# Designing a nanobody against a BrnT family toxin

Target, a bacterial BrnT family toxin: MDIELDTEKDAINRAKHGFPLALGLIVLENRVGDVADPREYVSEFGTEYRRLAFGMIGGRLFVCVYTMRGETYRLISVRKANKREQRTWLR

Starting nanobody, numbered sequentially along its chain: QVQLQESGGGLVQAGGSLRLSCAASGSISPFKYMGWYRQAPGKQRELVAVIIGGRTFYADSVKGRFTISRDNAKNTVYLQMDSLRPEDTAVYYCNAAEDITNLPLYWGQGTQVTVSS

Every structure and binding outcome here is a computed prediction, and nothing has been measured.

## The target's Pro20 loop and N-terminal strand

What do Y33T in CDR1 and L105V in CDR3 do to the starting nanobody?

Prediction: The pair is strongly deleterious. The binder's Tyr33 and Leu105 both rest against target Pro20, and shortening them leaves no reliable pose. Lost coverage of the proline is a plausible cause, though this variant cannot divide the blame.

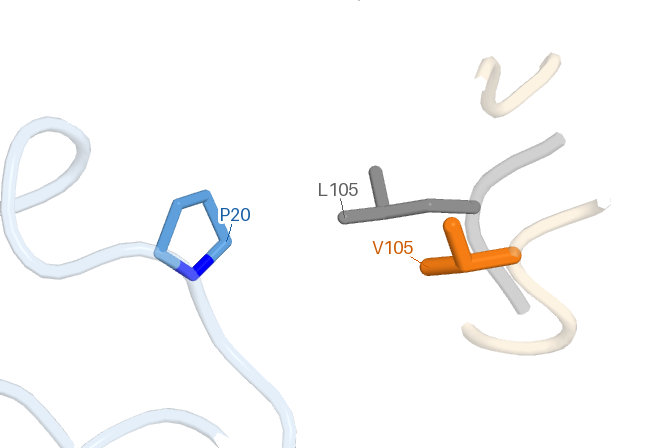
L105V beside target Pro20, with the old side chain gray, the new one orange and target residues blue. Each close-up shows one of several predicted models, with close polar atoms joined by dashes; the text counts only contacts that most of the models share.

How does F57Y in CDR2 fare with I100L in CDR3?

Prediction: Binding improves, and this variant becomes the current lead. Binder Tyr57 keeps the packing on target Ile3 and Leu5, trading the Leu25 contact for a hydrogen bond to the Leu5 backbone. Leu100 stays on target Leu23 and exchanges Ile26 for Ile57. Framework Gln44 and Glu46 also reach target Thr7, while binder Arg55 loses its bond to the Met1 backbone. Either replacement could contribute.

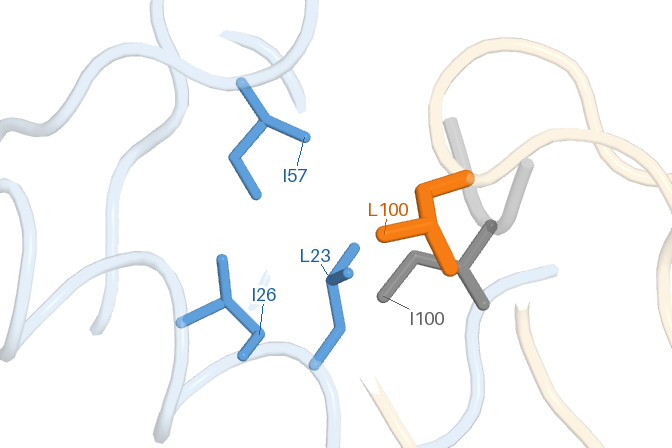
I100L with target Leu23, Ile26 and Ile57.

What happens with Y33V alone?

Prediction: It severely impairs binding. The tyrosine's contact with target Pro20 gives way to a complex that cannot be placed with confidence. Proline stacks well against aromatic rings, and valine probably offers too little surface to substitute.

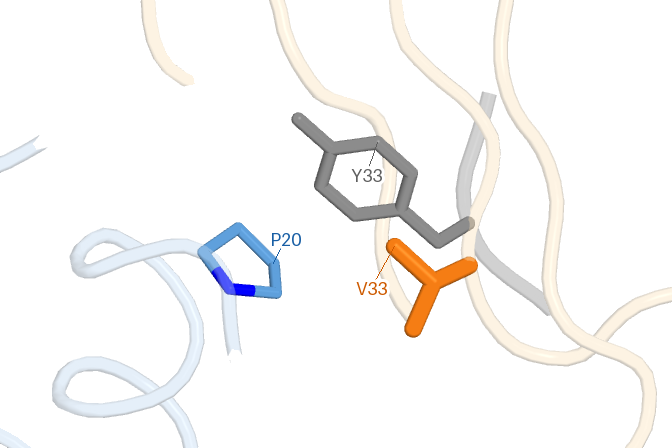
Y33V near target Pro20.

## CDR3, CDR2 and the target's hydrophobic patch

What is the effect of T101V in CDR3?

Prediction: The replacement is beneficial and joins the current lead. Like threonine, Val101 lies against target Ile57, Arg60 and Phe62, with its backbone hydrogen-bonded to Lys80; only the Gly58 contact drops away. Exchanging a hydroxyl for a methyl may suit these largely nonpolar surfaces, but no new contact explains the gain.

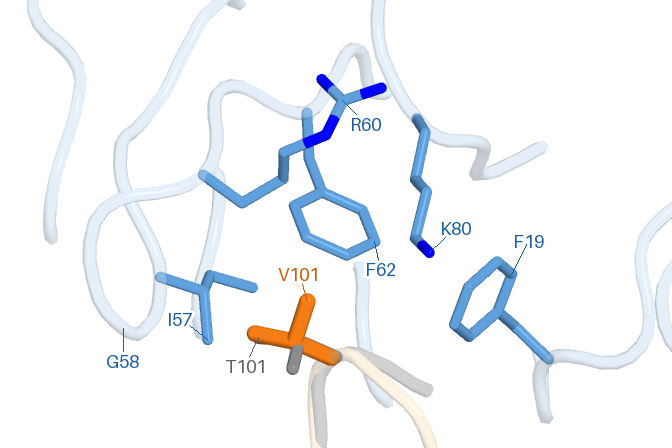
T101V among target Ile57, Gly58, Arg60, Phe62 and Lys80.

How does the design respond to I52V in CDR2?

Prediction: The change is neutral, so Ile52 stays. The shorter valine no longer reaches target Leu23 but still meets Ile26, suggesting that the Leu23 contact is dispensable from this position.

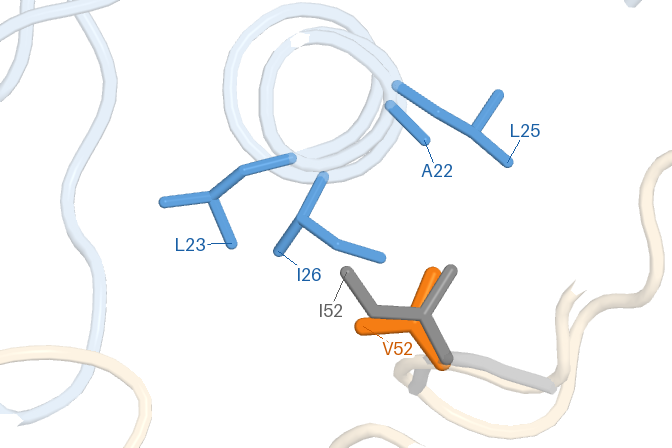
I52V beside target Ala22, Leu23, Leu25 and Ile26.

What does V101E do?

Prediction: Binding is essentially unchanged, and the lead keeps valine. Glutamate gives up target Ile57, Phe62 and the backbone bond to Lys80, but stays against Arg60 and hydrogen-bonds to the Gly59 backbone. The new polar contact may offset the losses, so this position need not be hydrophobic.

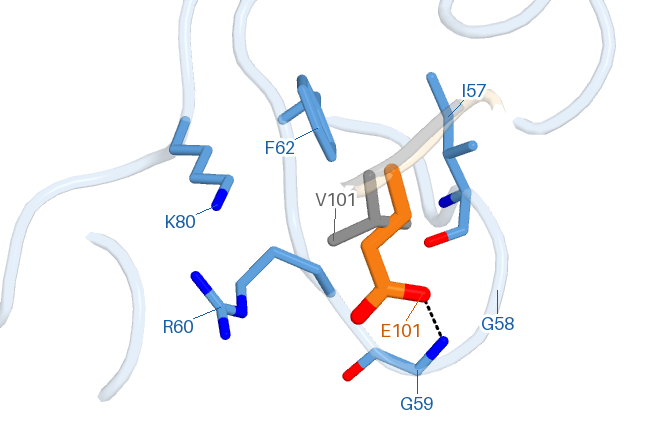
V101E with target Ile57, Gly59, Arg60, Phe62 and Lys80.

What follows from Y33F in CDR1?

Prediction: It impairs binding and is not retained. Phenylalanine still sits on target Pro20, now joined by binder Leu105, but framework Tyr37 and Trp107 lose their packing on target Asp10 and Arg14, respectively. The ring appears sufficient to hold a pose. The hydroxyl seems to matter too, although it has no identified hydrogen-bond partner on the target.

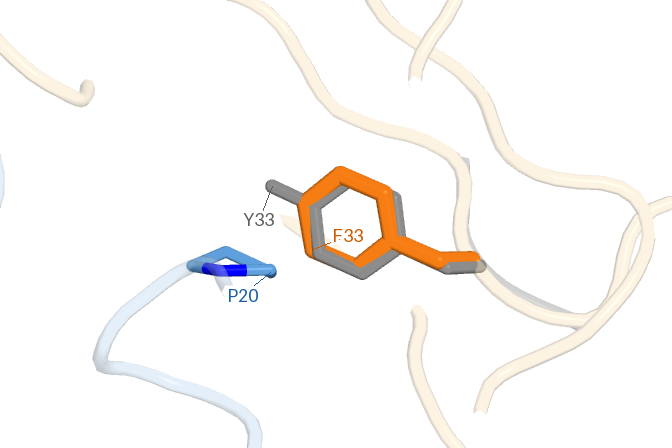
Y33F next to target Pro20.

How do I52V and L100I fare together?

Prediction: This variant is deleterious. Val52 again lets go of target Leu23, while Ile100 touches Leu23 and Ile57 just as leucine does. Because I52V alone is neutral, suspicion falls on L100I or on the combination. Isoleucine branches closer to the backbone and may fit less comfortably against the same partners.

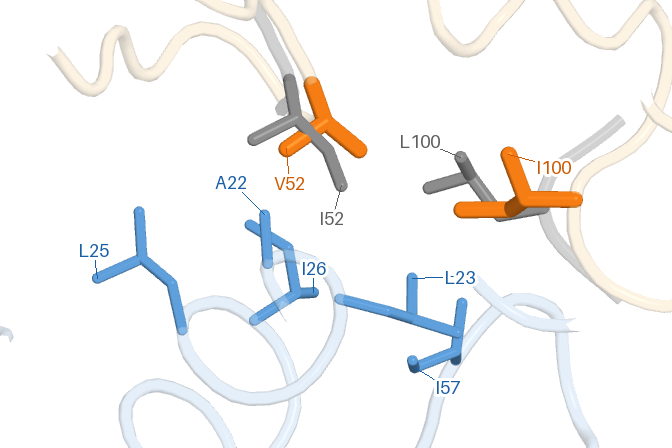
L100I and I52V with target Ala22, Leu23, Leu25, Ile26 and Ile57.

And I52L with L100K?

Prediction: Binding is greatly impaired. Binder Leu52 moves from target Leu23 toward Leu25 while keeping Ile26, and Lys100 leaves Leu23 and Ile57 to graze Gly58. The nanobody shifts, making some new contacts but pulling Val101 off target Ile57 and Arg60. A charge on this hydrophobic patch is a likely culprit, though I52L may contribute.

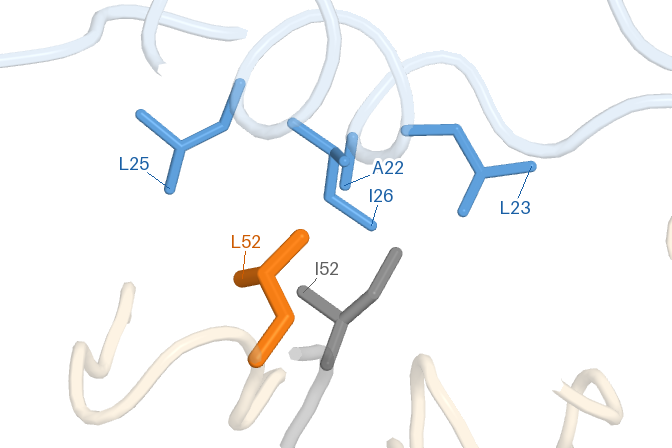
I52L beside target Ala22, Leu23, Leu25 and Ile26.

## The target helix from Ala22 to Glu29 and its surroundings

What comes of N102L in CDR3?

Prediction: The replacement is highly deleterious. Asn102 only brushes target Lys80, whereas leucine settles against Pro20 and Leu23. Meanwhile, binder Val101 loses its Arg60 contact and its backbone bond to Lys80. The new hydrophobic packing seems to draw the loop out of a more useful arrangement.

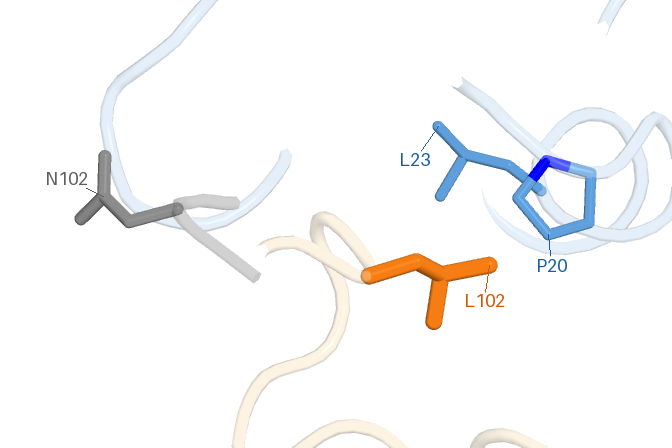
N102L with target Pro20 and Leu23, the old binder laid onto the new pose.

How does V50W in CDR2 affect the complex?

Prediction: It impairs binding sharply. Val50 scarcely reaches target Ala22, while tryptophan presses on both Ala22 and Ile26. However, binder Ile52 loses target Leu23 and Ile26, and Glu46 loses Thr7. The large ring probably displaces its neighbour from the helix.

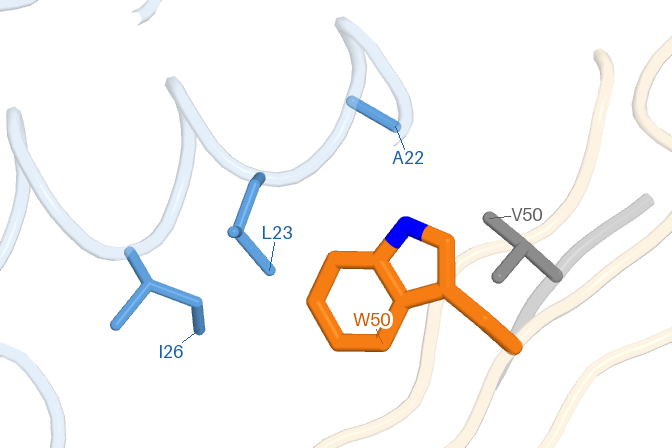
V50W against target Ala22, Leu23 and Ile26.

What about G53L in CDR2 with L103F in CDR3?

Prediction: The pair improves binding, and both replacements enter the current lead. Binder position 53 makes only glancing contact with target Ile26, before and after. Phe103 keeps target Phe19 and exchanges Gly18 for Pro20 and Leu23, and binder Asn102 gains a hydrogen bond to Lys80. Val101 leaves target Ile57 and Phe62, and Ile52 moves from Leu23 to Ala22. An aromatic ring spanning loop and helix is an appealing explanation, but neither replacement is tested alone.

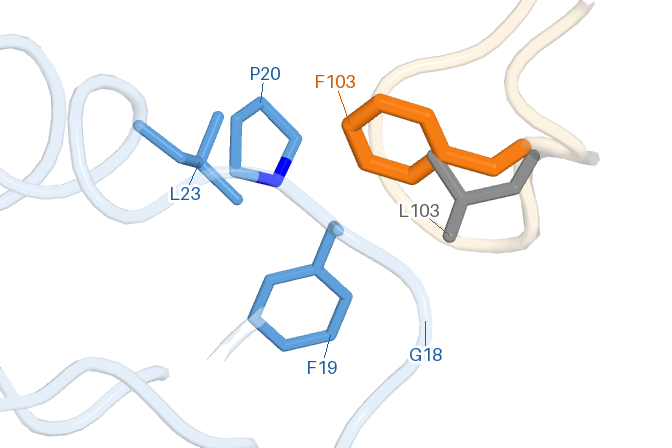
L103F among target Gly18, Phe19, Pro20 and Leu23.

What does Y33V do in this background?

Prediction: It is strongly deleterious, again giving no dependable pose. Although binder Phe103 now also covers target Pro20 in the lead, it apparently cannot stand in for Tyr33.

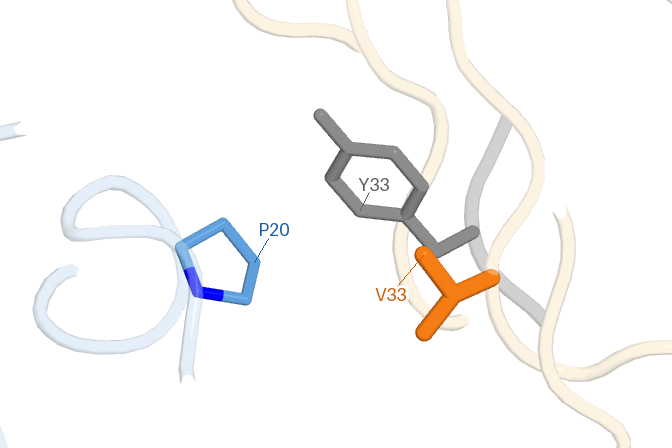
Y33V beside target Pro20.

How does L100F fare?

Prediction: Binding is impaired, so Leu100 remains. The ring adds target Phe62 to the existing Leu23 and Ile57 contacts. Yet binder Phe103 loses Leu23, Val101 loses Gly58, and Asn102 no longer bonds to Lys80. The extra bulk may unsettle the rest of CDR3, even as binder Ile52 and Leu105 pick up contacts.

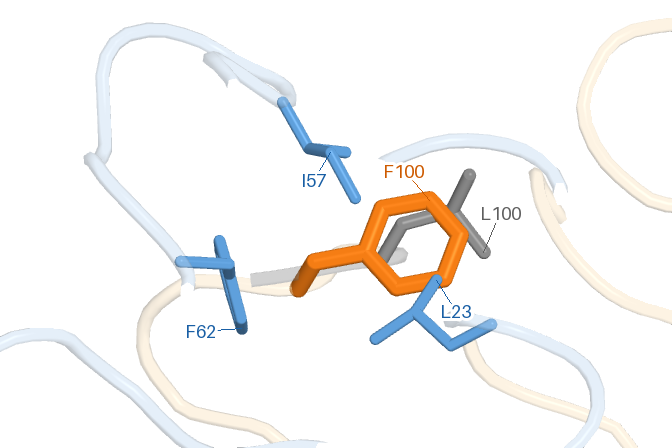
L100F with target Leu23, Ile57 and Phe62.

## The CDR2 edge and neighbouring loops

What is the result of S29V in CDR1 with R55K in CDR2?

Prediction: The variant is neutral and is not carried forward. Neither serine nor valine at binder position 29 engages the target consistently. Lys55 preserves arginine's salt bridge with target Glu29 and also touches Ile26, so either positive side chain appears to serve.

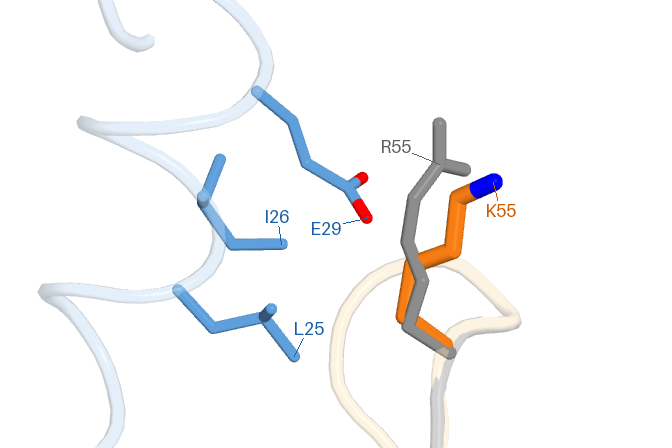
R55K with target Leu25, Ile26 and Glu29.

What happens when R55Y accompanies Y57E?

Prediction: Together they severely impair binding, and no convincing pose emerges. Tyrosine cannot reproduce the salt bridge from binder Arg55 to target Glu29. Glutamate puts a charge where binder Tyr57 covers nonpolar Ile3 and Leu5, near the target's acidic Glu4. Either change could be responsible.

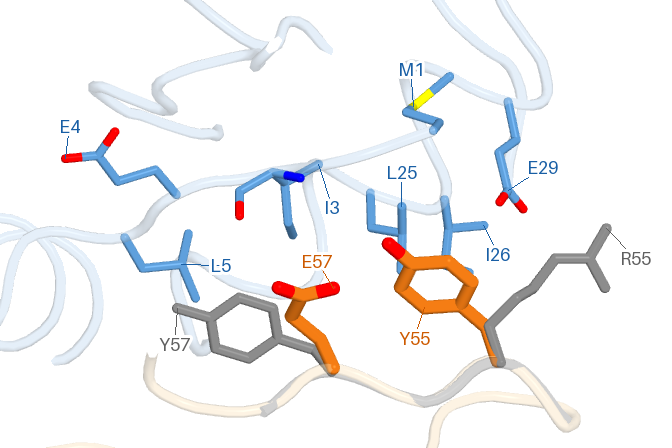
R55Y and Y57E, the variant laid onto the earlier design's pose, with target Ile3, Glu4, Leu5, Leu25, Ile26 and Glu29.

And when Y33G accompanies Y57E?

Prediction: The effect is strongly deleterious, with the pose left uncertain. The binder loses the ring on target Pro20 and the ring on Ile3 and Leu5. Since shrinking Tyr33 to valine already disrupts the pose, this says little about Y57E itself.

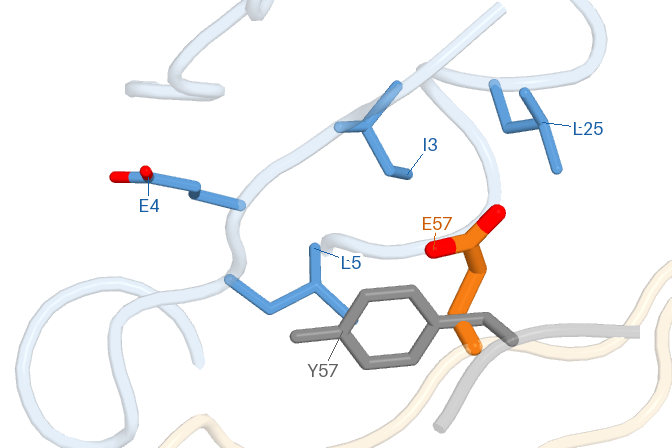
Y57E near target Ile3, Glu4, Leu5 and Leu25.

How do V50M in CDR2 and V101L in CDR3 fare?

Prediction: They impair binding, and the current lead stands. Met50 makes fuller contact with target Ala22, which binder Ile52 leaves for Leu23. Leu101 keeps valine's contacts with target Gly58, Arg60 and Lys80, but Asn102 loses its bond to Lys80. Crowding by either larger side chain is possible.

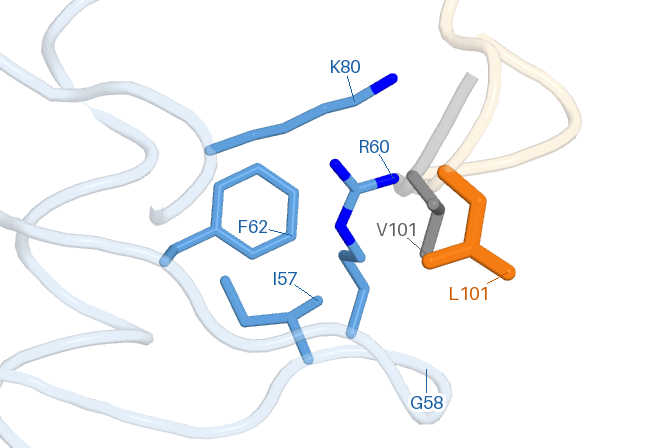
V101L with target Ile57, Gly58, Arg60, Phe62 and Lys80.

## The whole interface

The best design carries G53L, F57Y, I100L, T101V and L103F. It has a confidently modelled interface and is predicted to bind far better than the starting nanobody.

Final sequence: QVQLQESGGGLVQAGGSLRLSCAASGSISPFKYMGWYRQAPGKQRELVAVIILGRTYYADSVKGRFTISRDNAKNTVYLQMDSLRPEDTAVYYCNAAEDLVNFPLYWGQGTQVTVSS

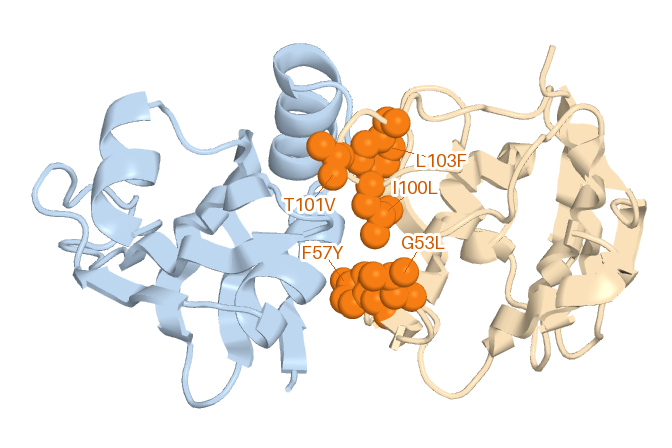
The final complex, with the target pale blue, the binder pale orange and side chains that differ from the start as orange spheres.

The predictions favor aromatic cover for the target's Pro20 loop. Binder position 33 does best with tyrosine: phenylalanine is poorer, and every smaller residue tried comes with an unreliable pose. Phe103 extends that cover to target Phe19 and Leu23, though its benefit is seen only alongside Leu53.

On the neighbouring hydrophobic patch, they favor moderate aliphatic side chains: leucine at binder position 100 for target Leu23 and Ile57, isoleucine or valine at 52 for Ile26, and a small valine at 50. Position 101 accepts valine or glutamate beside target Arg60, and polar Asn102 suits Lys80.

At the edges, the favored designs keep arginine or lysine at binder position 55 for target Glu29, and tyrosine at 57 over Ile3 and Leu5. The unvaried framework adds Tyr37 against target Asp10 and Arg14, with Gln44 and Glu46 against Thr7.

The predictions argue against shrinking Tyr33, adding bulk at 50 or 100, and putting leucine at 102. Charges at 57 and 100 also look unfavorable, although they appear only in paired replacements. On this target, added packing tends to be a poor trade when it dislodges neighbouring contacts.